# A nanobody against a Helicobacter DUF493 protein

The surface covered by this nanobody, on a DUF493 domain-containing protein from Helicobacter, took in a face of beta strands, a neighbouring helix and a loop near the N-terminus. The structures and every effect on binding described here came from prediction, not from laboratory tests.

Target: MQEIEGKPQIDYPTQWEYRIIGKDKKELEEIVKGIFPSSYTLKDGNTSHGGKFVSIVVSTEVASEEERNELFAKLKNHPHISMVL

Starting nanobody: EVQLVESGGGVVQPGGSLRLSCAASGSVSSDNTMAWYRQAPGKQRELVALINDKDETFSADSVKGRFTISRVNAKDTVYLQMNSLRPEDTALYYCYMVDARGIKVDHYWGQGTLVTVSS

Predicted complex (target, then binder):
Amino acid sequence: MQEIEGKPQIDYPTQWEYRIIGKDKKELEEIVKGIFPSSYTLKDGNTSHGGKFVSIVVSTEVASEEERNELFAKLKNHPHISMVL
Amino acid sequence: EVQLVESGGGVVQPGGSLRLSCAASGSVSSDNTMAWYRQAPGKQRELVALINDKDETFSADSVKGRFTISRVNAKDTVYLQMNSLRPEDTALYYCYMVDARGIKVDHYWGQGTLVTVSS
Repeated sequence: MQEIEGKPQIDYPTQWEYRIIGKDKKELEEIVKGIFPSSYTLKDGNTSHGGKFVSIVVSTEVASEEERNELFAKLKNHPHISMVL
Repeated sequence: EVQLVESGGGVVQPGGSLRLSCAASGSVSSDNTMAWYRQAPGKQRELVALINDKDETFSADSVKGRFTISRVNAKDTVYLQMNSLRPEDTALYYCYMVDARGIKVDHYWGQGTLVTVSS
């Protein structure tokens, strides 16, 4: 996706990345398994806030803005996910 | 719609400090997360710091203890205080927002502000 100032126009389907932050990497991976469709990939975020937090990046194909937003909401509302981008 | 405008970039010596600002204009919800990303030449864009709707913050290990993200009460301006700058911090710094409105989630990028750390 070419990076464009402002709100990017998105043609679907597209690959979309979510960055999620929590306290335990294994737990984040299990949460993602429960929320995401069967096809996704994970990358370590490789960031830590003094060892208190871990980050992973989840990439999946989303078929629509509605699906992209639904996945965001499921992540954001999960009690063991501290932050999502 | 929201527009993000960064400012505060410039040239600074190693060990110096800069403060970046990002002002959001337009209709911004109270349920937003703002972040700073950076992209150095030849590298992929990376997350530097973020602040969520509850003012909780996260920063990358590469800048831990040196950079602090903060937000003013109106939640429409975010700052990045950068201390103890190093040449490897040289990059184009981008403001980013995820703005949630009920079921609608919008993502916005600023134009970027250049930070150069050189002797």

Numbering is sequential along each chain, with no antibody scheme. All mutations were in the binder, and each mutant was compared with the parent, the best design up to that point.

## The strand face and its flanks

The first mutant combined F58L and Y108F. In CDR2, F58 had packed against target I21, T47, F53 and M83, while Y108 in CDR3 lay on target G6 and K7. Carrying both, the predicted complex appeared about as stable as the parent's. Leucine traded target F53 and M83 for S48, and phenylalanine kept only K7. New backbone hydrogen bonds from binder S59 and D61 may have offset the losses.

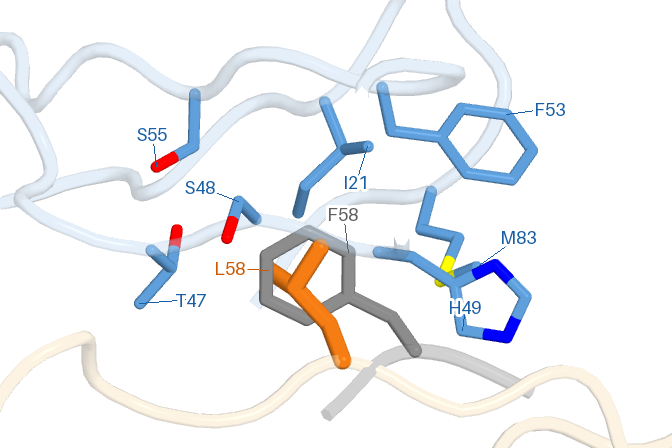
F58L beside target I21, T47, S48 and F53, with the old side chain gray, the new one orange and target residues blue. Throughout, dashed lines are the polar contacts of just the one model drawn; the description keeps to bonds found in a majority of the models.

Next came A35L and D106Y. A35 had rested on target L85, and D106 had formed a salt bridge with target K7, close to the like-charged E65. At a quick pass, the pair seemed to hurt predicted binding badly. The mutant had no reliable placement on the target. Leucine may have crowded L85, though the bulky tyrosine could also have been responsible.

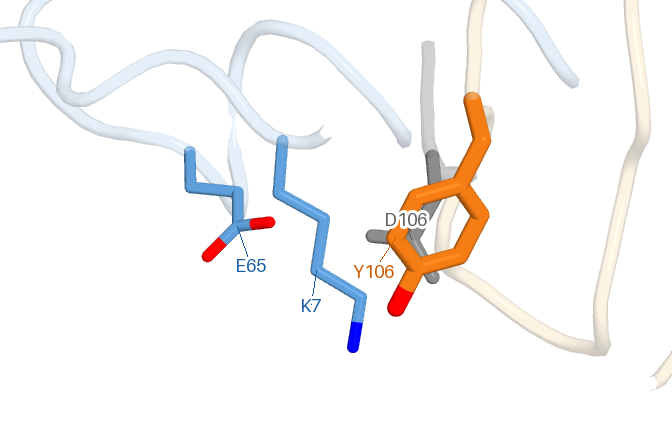
D106Y with target K7 and E65.

E56I and T57I replaced polar residues that only grazed target M83 and, for E56, S82. With these acquired, the complex was expected to be about as stable as before. I56 packed on target M83 and the backbone of I57 hydrogen-bonded to target H49, but neither brought a net gain.

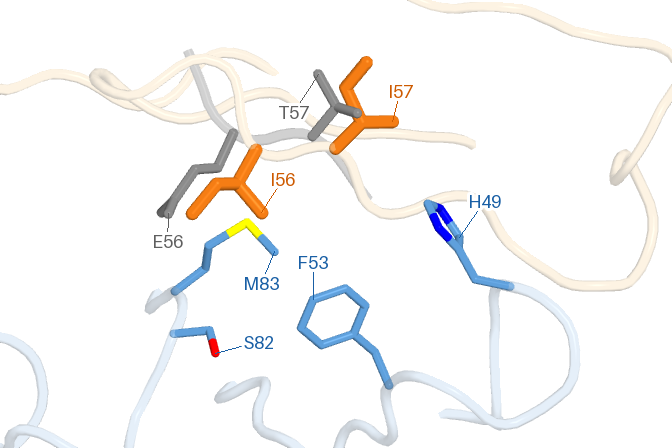
T57I and E56I near target H49, S82 and M83.

E56L changed the same peripheral glutamate, alongside V98T, whose valine had packed on target F72 and L85. The modelled complex looked as stable as the parent's. Leucine reached target F53 and M83. Threonine kept both of valine's partners, probably because the two have similar branched shapes.

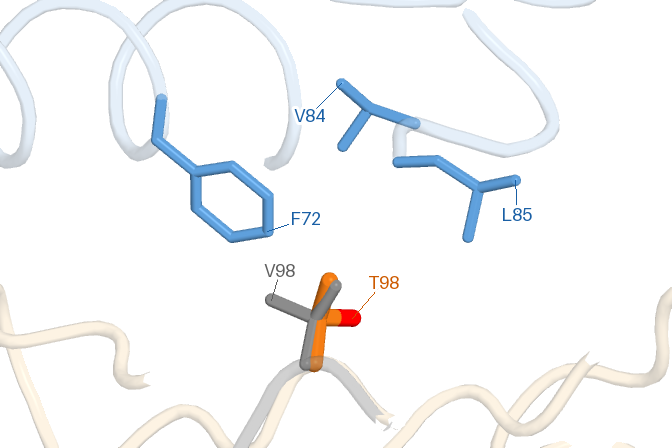
V98T with target F72, V84 and L85.

## CDR2 and the strand residues around it

S59A altered a serine lightly touching target S48 and H49, and its partner Y96E removed a ring from target L85. The pair seemed neutral for predicted binding. A59 stayed marginal and E96 hardly reached L85, while binder K104 gained a salt bridge to target E65. The ring at 96 was apparently dispensable here.

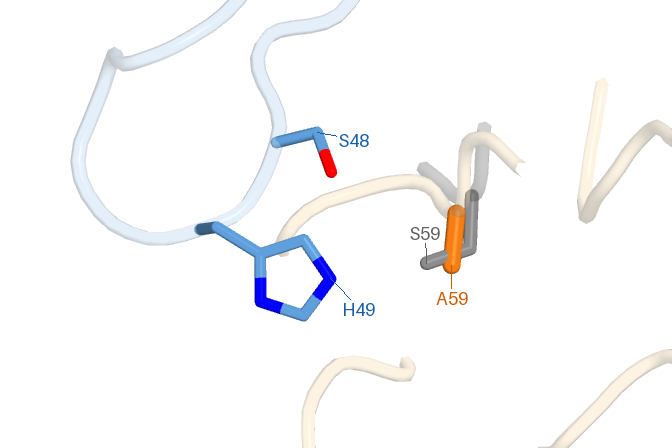
S59A beside target S48 and H49.

D31E lengthened the side chain that formed a salt bridge with target K76, and F58G stripped the ring from the patch around target I21. Given both, the complex was predicted to stay about as stable. The salt bridge and the packing faded, but binder S59 and D61 made backbone hydrogen bonds with target S48 and N46. Removing the ring may have let the main chains approach.

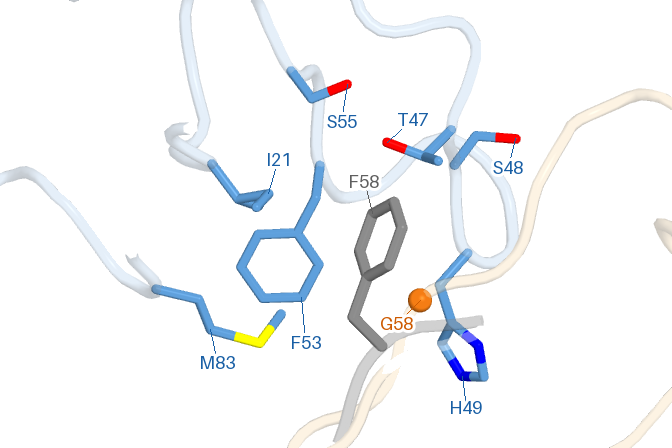
F58G with target I21, T47, S48 and F53.

F58M and S59G revisited that ring and the serine next to target S48. Carrying them, the computed complex appeared level with the parent's. Methionine spread over target I21, T47, S48, F53 and V54, and G59 bonded to the S48 backbone. Position 58 seemed to accept very different side chains.

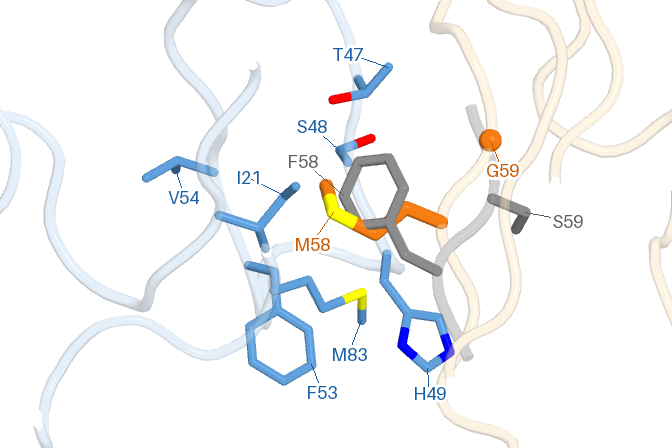
F58M and S59G near target I21, T47, S48 and V54.

## CDR3 between the helix and the N-terminal loop

I103H and D106Q changed a residue whose backbone hydrogen-bonded to target N69 and the aspartate paired with target K7. On a first look, predicted binding was unaffected. Both new residues made only faint contact. Losing the attraction to K7 may have been balanced by relief from repulsion by target E65.

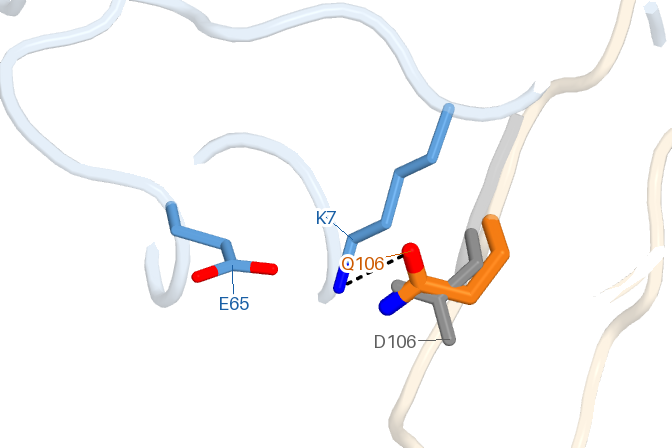
D106Q with target K7 and E65.

E56I returned at the fringe of target M83, now with D106S at the K7 salt bridge. Assuming both, the complex was expected to be no more or less stable. I56 again packed on M83, S106 found no lasting partner, and binder Y108 and W109 lost contacts with target K7 and G6. That loop seemed to tolerate a looser grip.

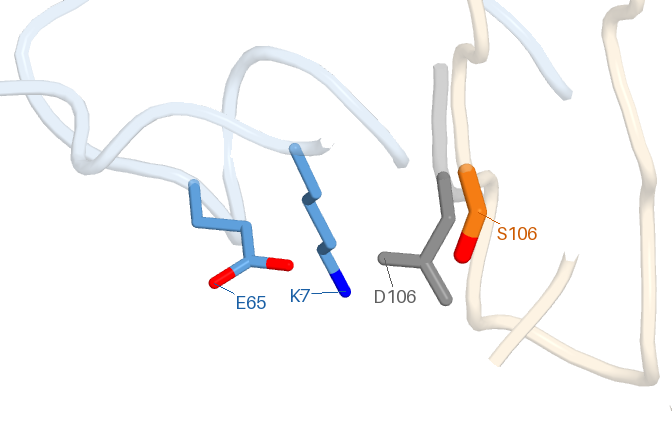
D106S with target K7 and E65.

L50M and K104R were conservative changes. L50 had packed on target I21, M83 and L85, and K104 had sat near the like-charged target K7. The predicted complex appeared as stable as the parent's. Methionine kept the same partners and arginine the same charge conflict, which probably explained the tie.

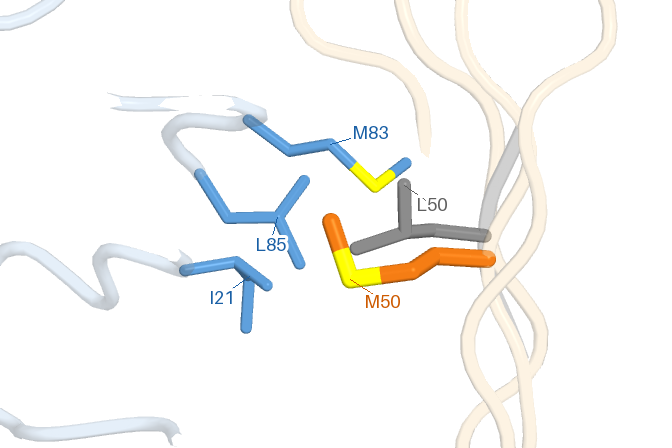
L50M among target I21, M83 and L85.

K104L removed that positive charge, while V105Q replaced a valine that packed on target N69 and F72 and hydrogen-bonded to R68 through its backbone. The pair seemed to hurt predicted binding. Leucine only brushed N69, and glutamine kept valine's contacts while adding a backbone bond to N69. The contacts did not explain the decline, although a polar amide may have suited F72 poorly.

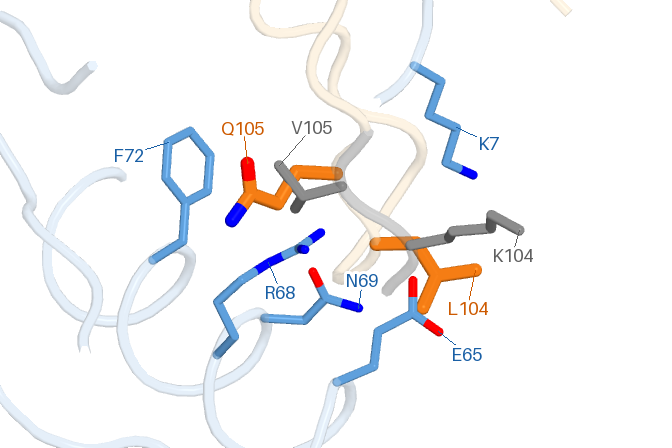
V105Q and K104L near target K7, R68, N69 and F72.

## CDR2 along target T47 to H49

E56G removed the side chain skimming target S82 and M83, and F58N replaced the ring lying on target I21, T47, F53 and M83. With both acquired, the complex was predicted to be more stable, and this mutant became the parent. N58 packed on target I21, T47 and S48 and hydrogen-bonded to T47 and the S48 backbone, while G56 scarcely touched M83.

The backbone bonds from binder S59 and D61 also returned, but they had appeared in neutral mutants too. Asparagine's own hydrogen bonds were thus a likelier explanation, though glycine's flexibility could have contributed.

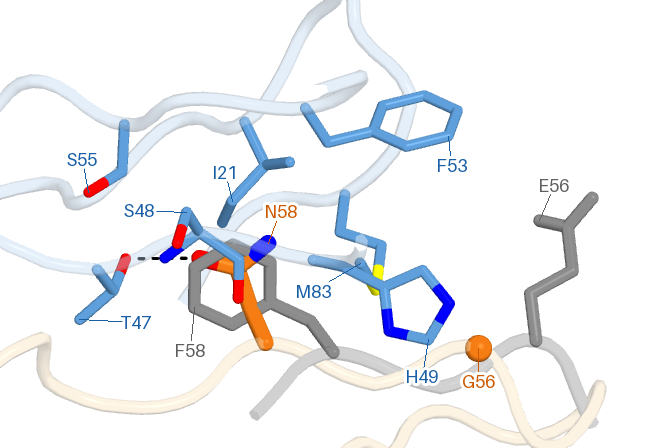
F58N and E56G with target I21, T47, S48 and M83.

L50M and T57I were then tried together. In this parent, L50 packed on target M83 and L85, and T57 hydrogen-bonded to target H49. Carrying them, the modelled complex appeared more stable, and both were kept. Methionine restored contact with target I21, and isoleucine packed on H49 in place of the hydrogen bonds. Each had been part of a neutral mutant earlier, so the benefit may have depended on their pairing or on the altered CDR2.

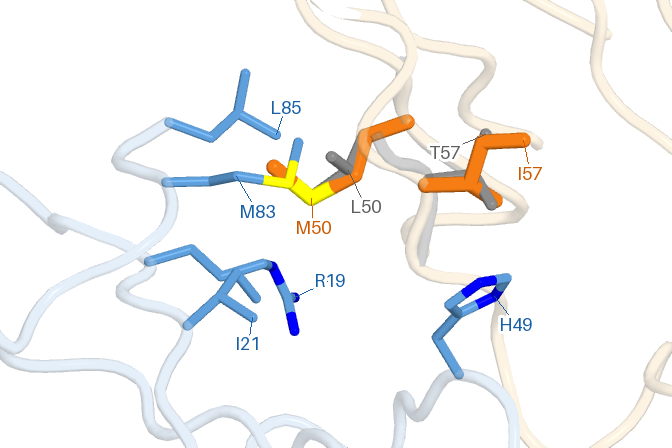
L50M and T57I with target I21, H49, M83 and L85.

## CDR1 and CDR3 at the C-terminus, helix and loop

A35F enlarged an alanine that now only grazed target L85, and Y108S removed the ring lying on target K7. At a quick pass, they seemed to hurt predicted binding severely. No dependable bound arrangement emerged. Both mutants with a larger residue at 35 had now fared this way, suggesting a lack of room, though neither isolated that change.

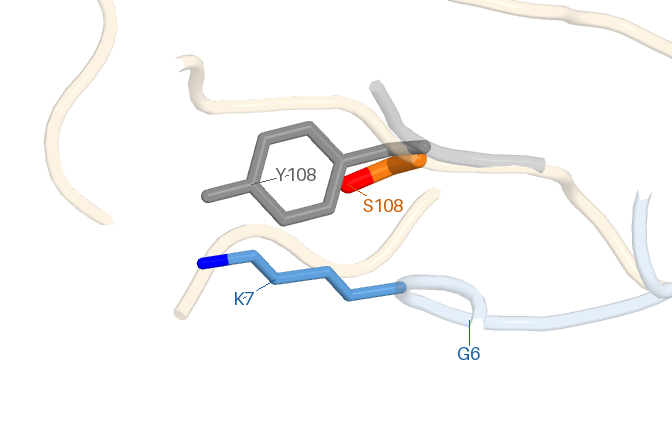
Y108S laid onto the parent's pose, with target G6 and K7.

A100V and H107I changed an alanine just within reach of target F72 and K76 and a histidine packed on target W16. Assuming both, the complex was expected to be more stable, and the mutant became the new parent. Valine packed on F72, and isoleucine contacted target P8 as well as W16. Branched hydrophobic side chains probably covered these nonpolar rings better, but the credit could not be divided.

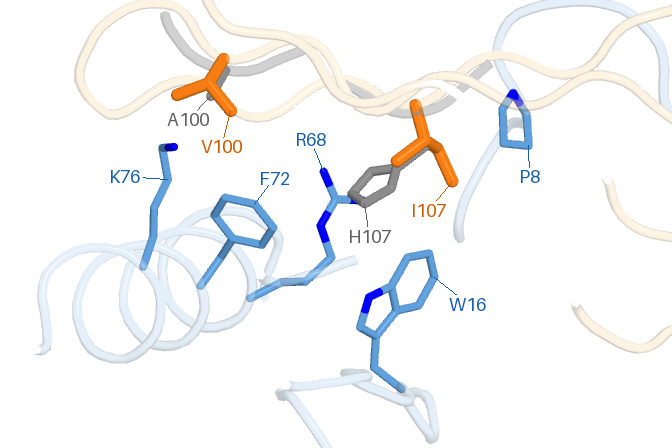
H107I and A100V with target P8, W16, F72 and K76.

Y96F took the hydroxyl from the ring on target L85, and K104P replaced a lysine now just brushing target N69. Carrying these, the predicted complex appeared far less stable than the parent's. It had no credible docked position. Since even glutamate had been tolerated at 96, proline was the likelier cause, perhaps by distorting the backbone just before binder V105.

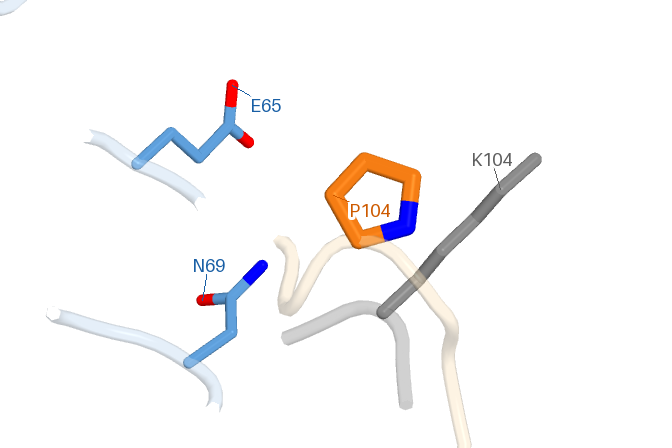
K104P laid onto the parent's pose, with target E65 and N69.

## The whole interface

The best design carried L50M, E56G, T57I, F58N, A100V and H107I. Its modelled interface was confident, and its predicted binding was far better than at the start.

Final nanobody: EVQLVESGGGVVQPGGSLRLSCAASGSVSSDNTMAWYRQAPGKQRELVAMINDKDGINSADSVKGRFTISRVNAKDTVYLQMNSLRPEDTALYYCYMVDVRGIKVDIYWGQGTLVTVSS

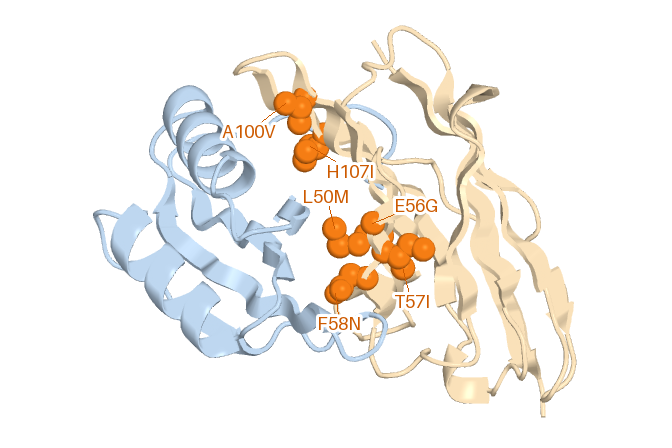
The final complex, with the target pale blue, the binder pale orange and the side chains that differ from the start as orange spheres.

The predictions favored a largely hydrophobic cradle for target L85, formed by binder T33, A35, Y37, L47, M50, Y96 and V98, with M50 also reaching target I21 and M83. Along target N46 to H49, they favored hydrogen bonds from a small amide at binder 58 and the backbone at 59 and 61, accompanied by glycine at 56 and isoleucine at 57. In CDR3, they favored branched hydrophobic residues: valines at 100 and 105 on target F72, and isoleucine at 107 on target P8 and W16.

The salt bridges from binder D31 and D106 remained but looked individually dispensable. With the caveat that every mutation came in a pair, the predictions argued against bulk at binder 35, proline at 104, and leucine at 104 combined with glutamine at 105, and they left tyrosine at 106 and serine at 108 under suspicion.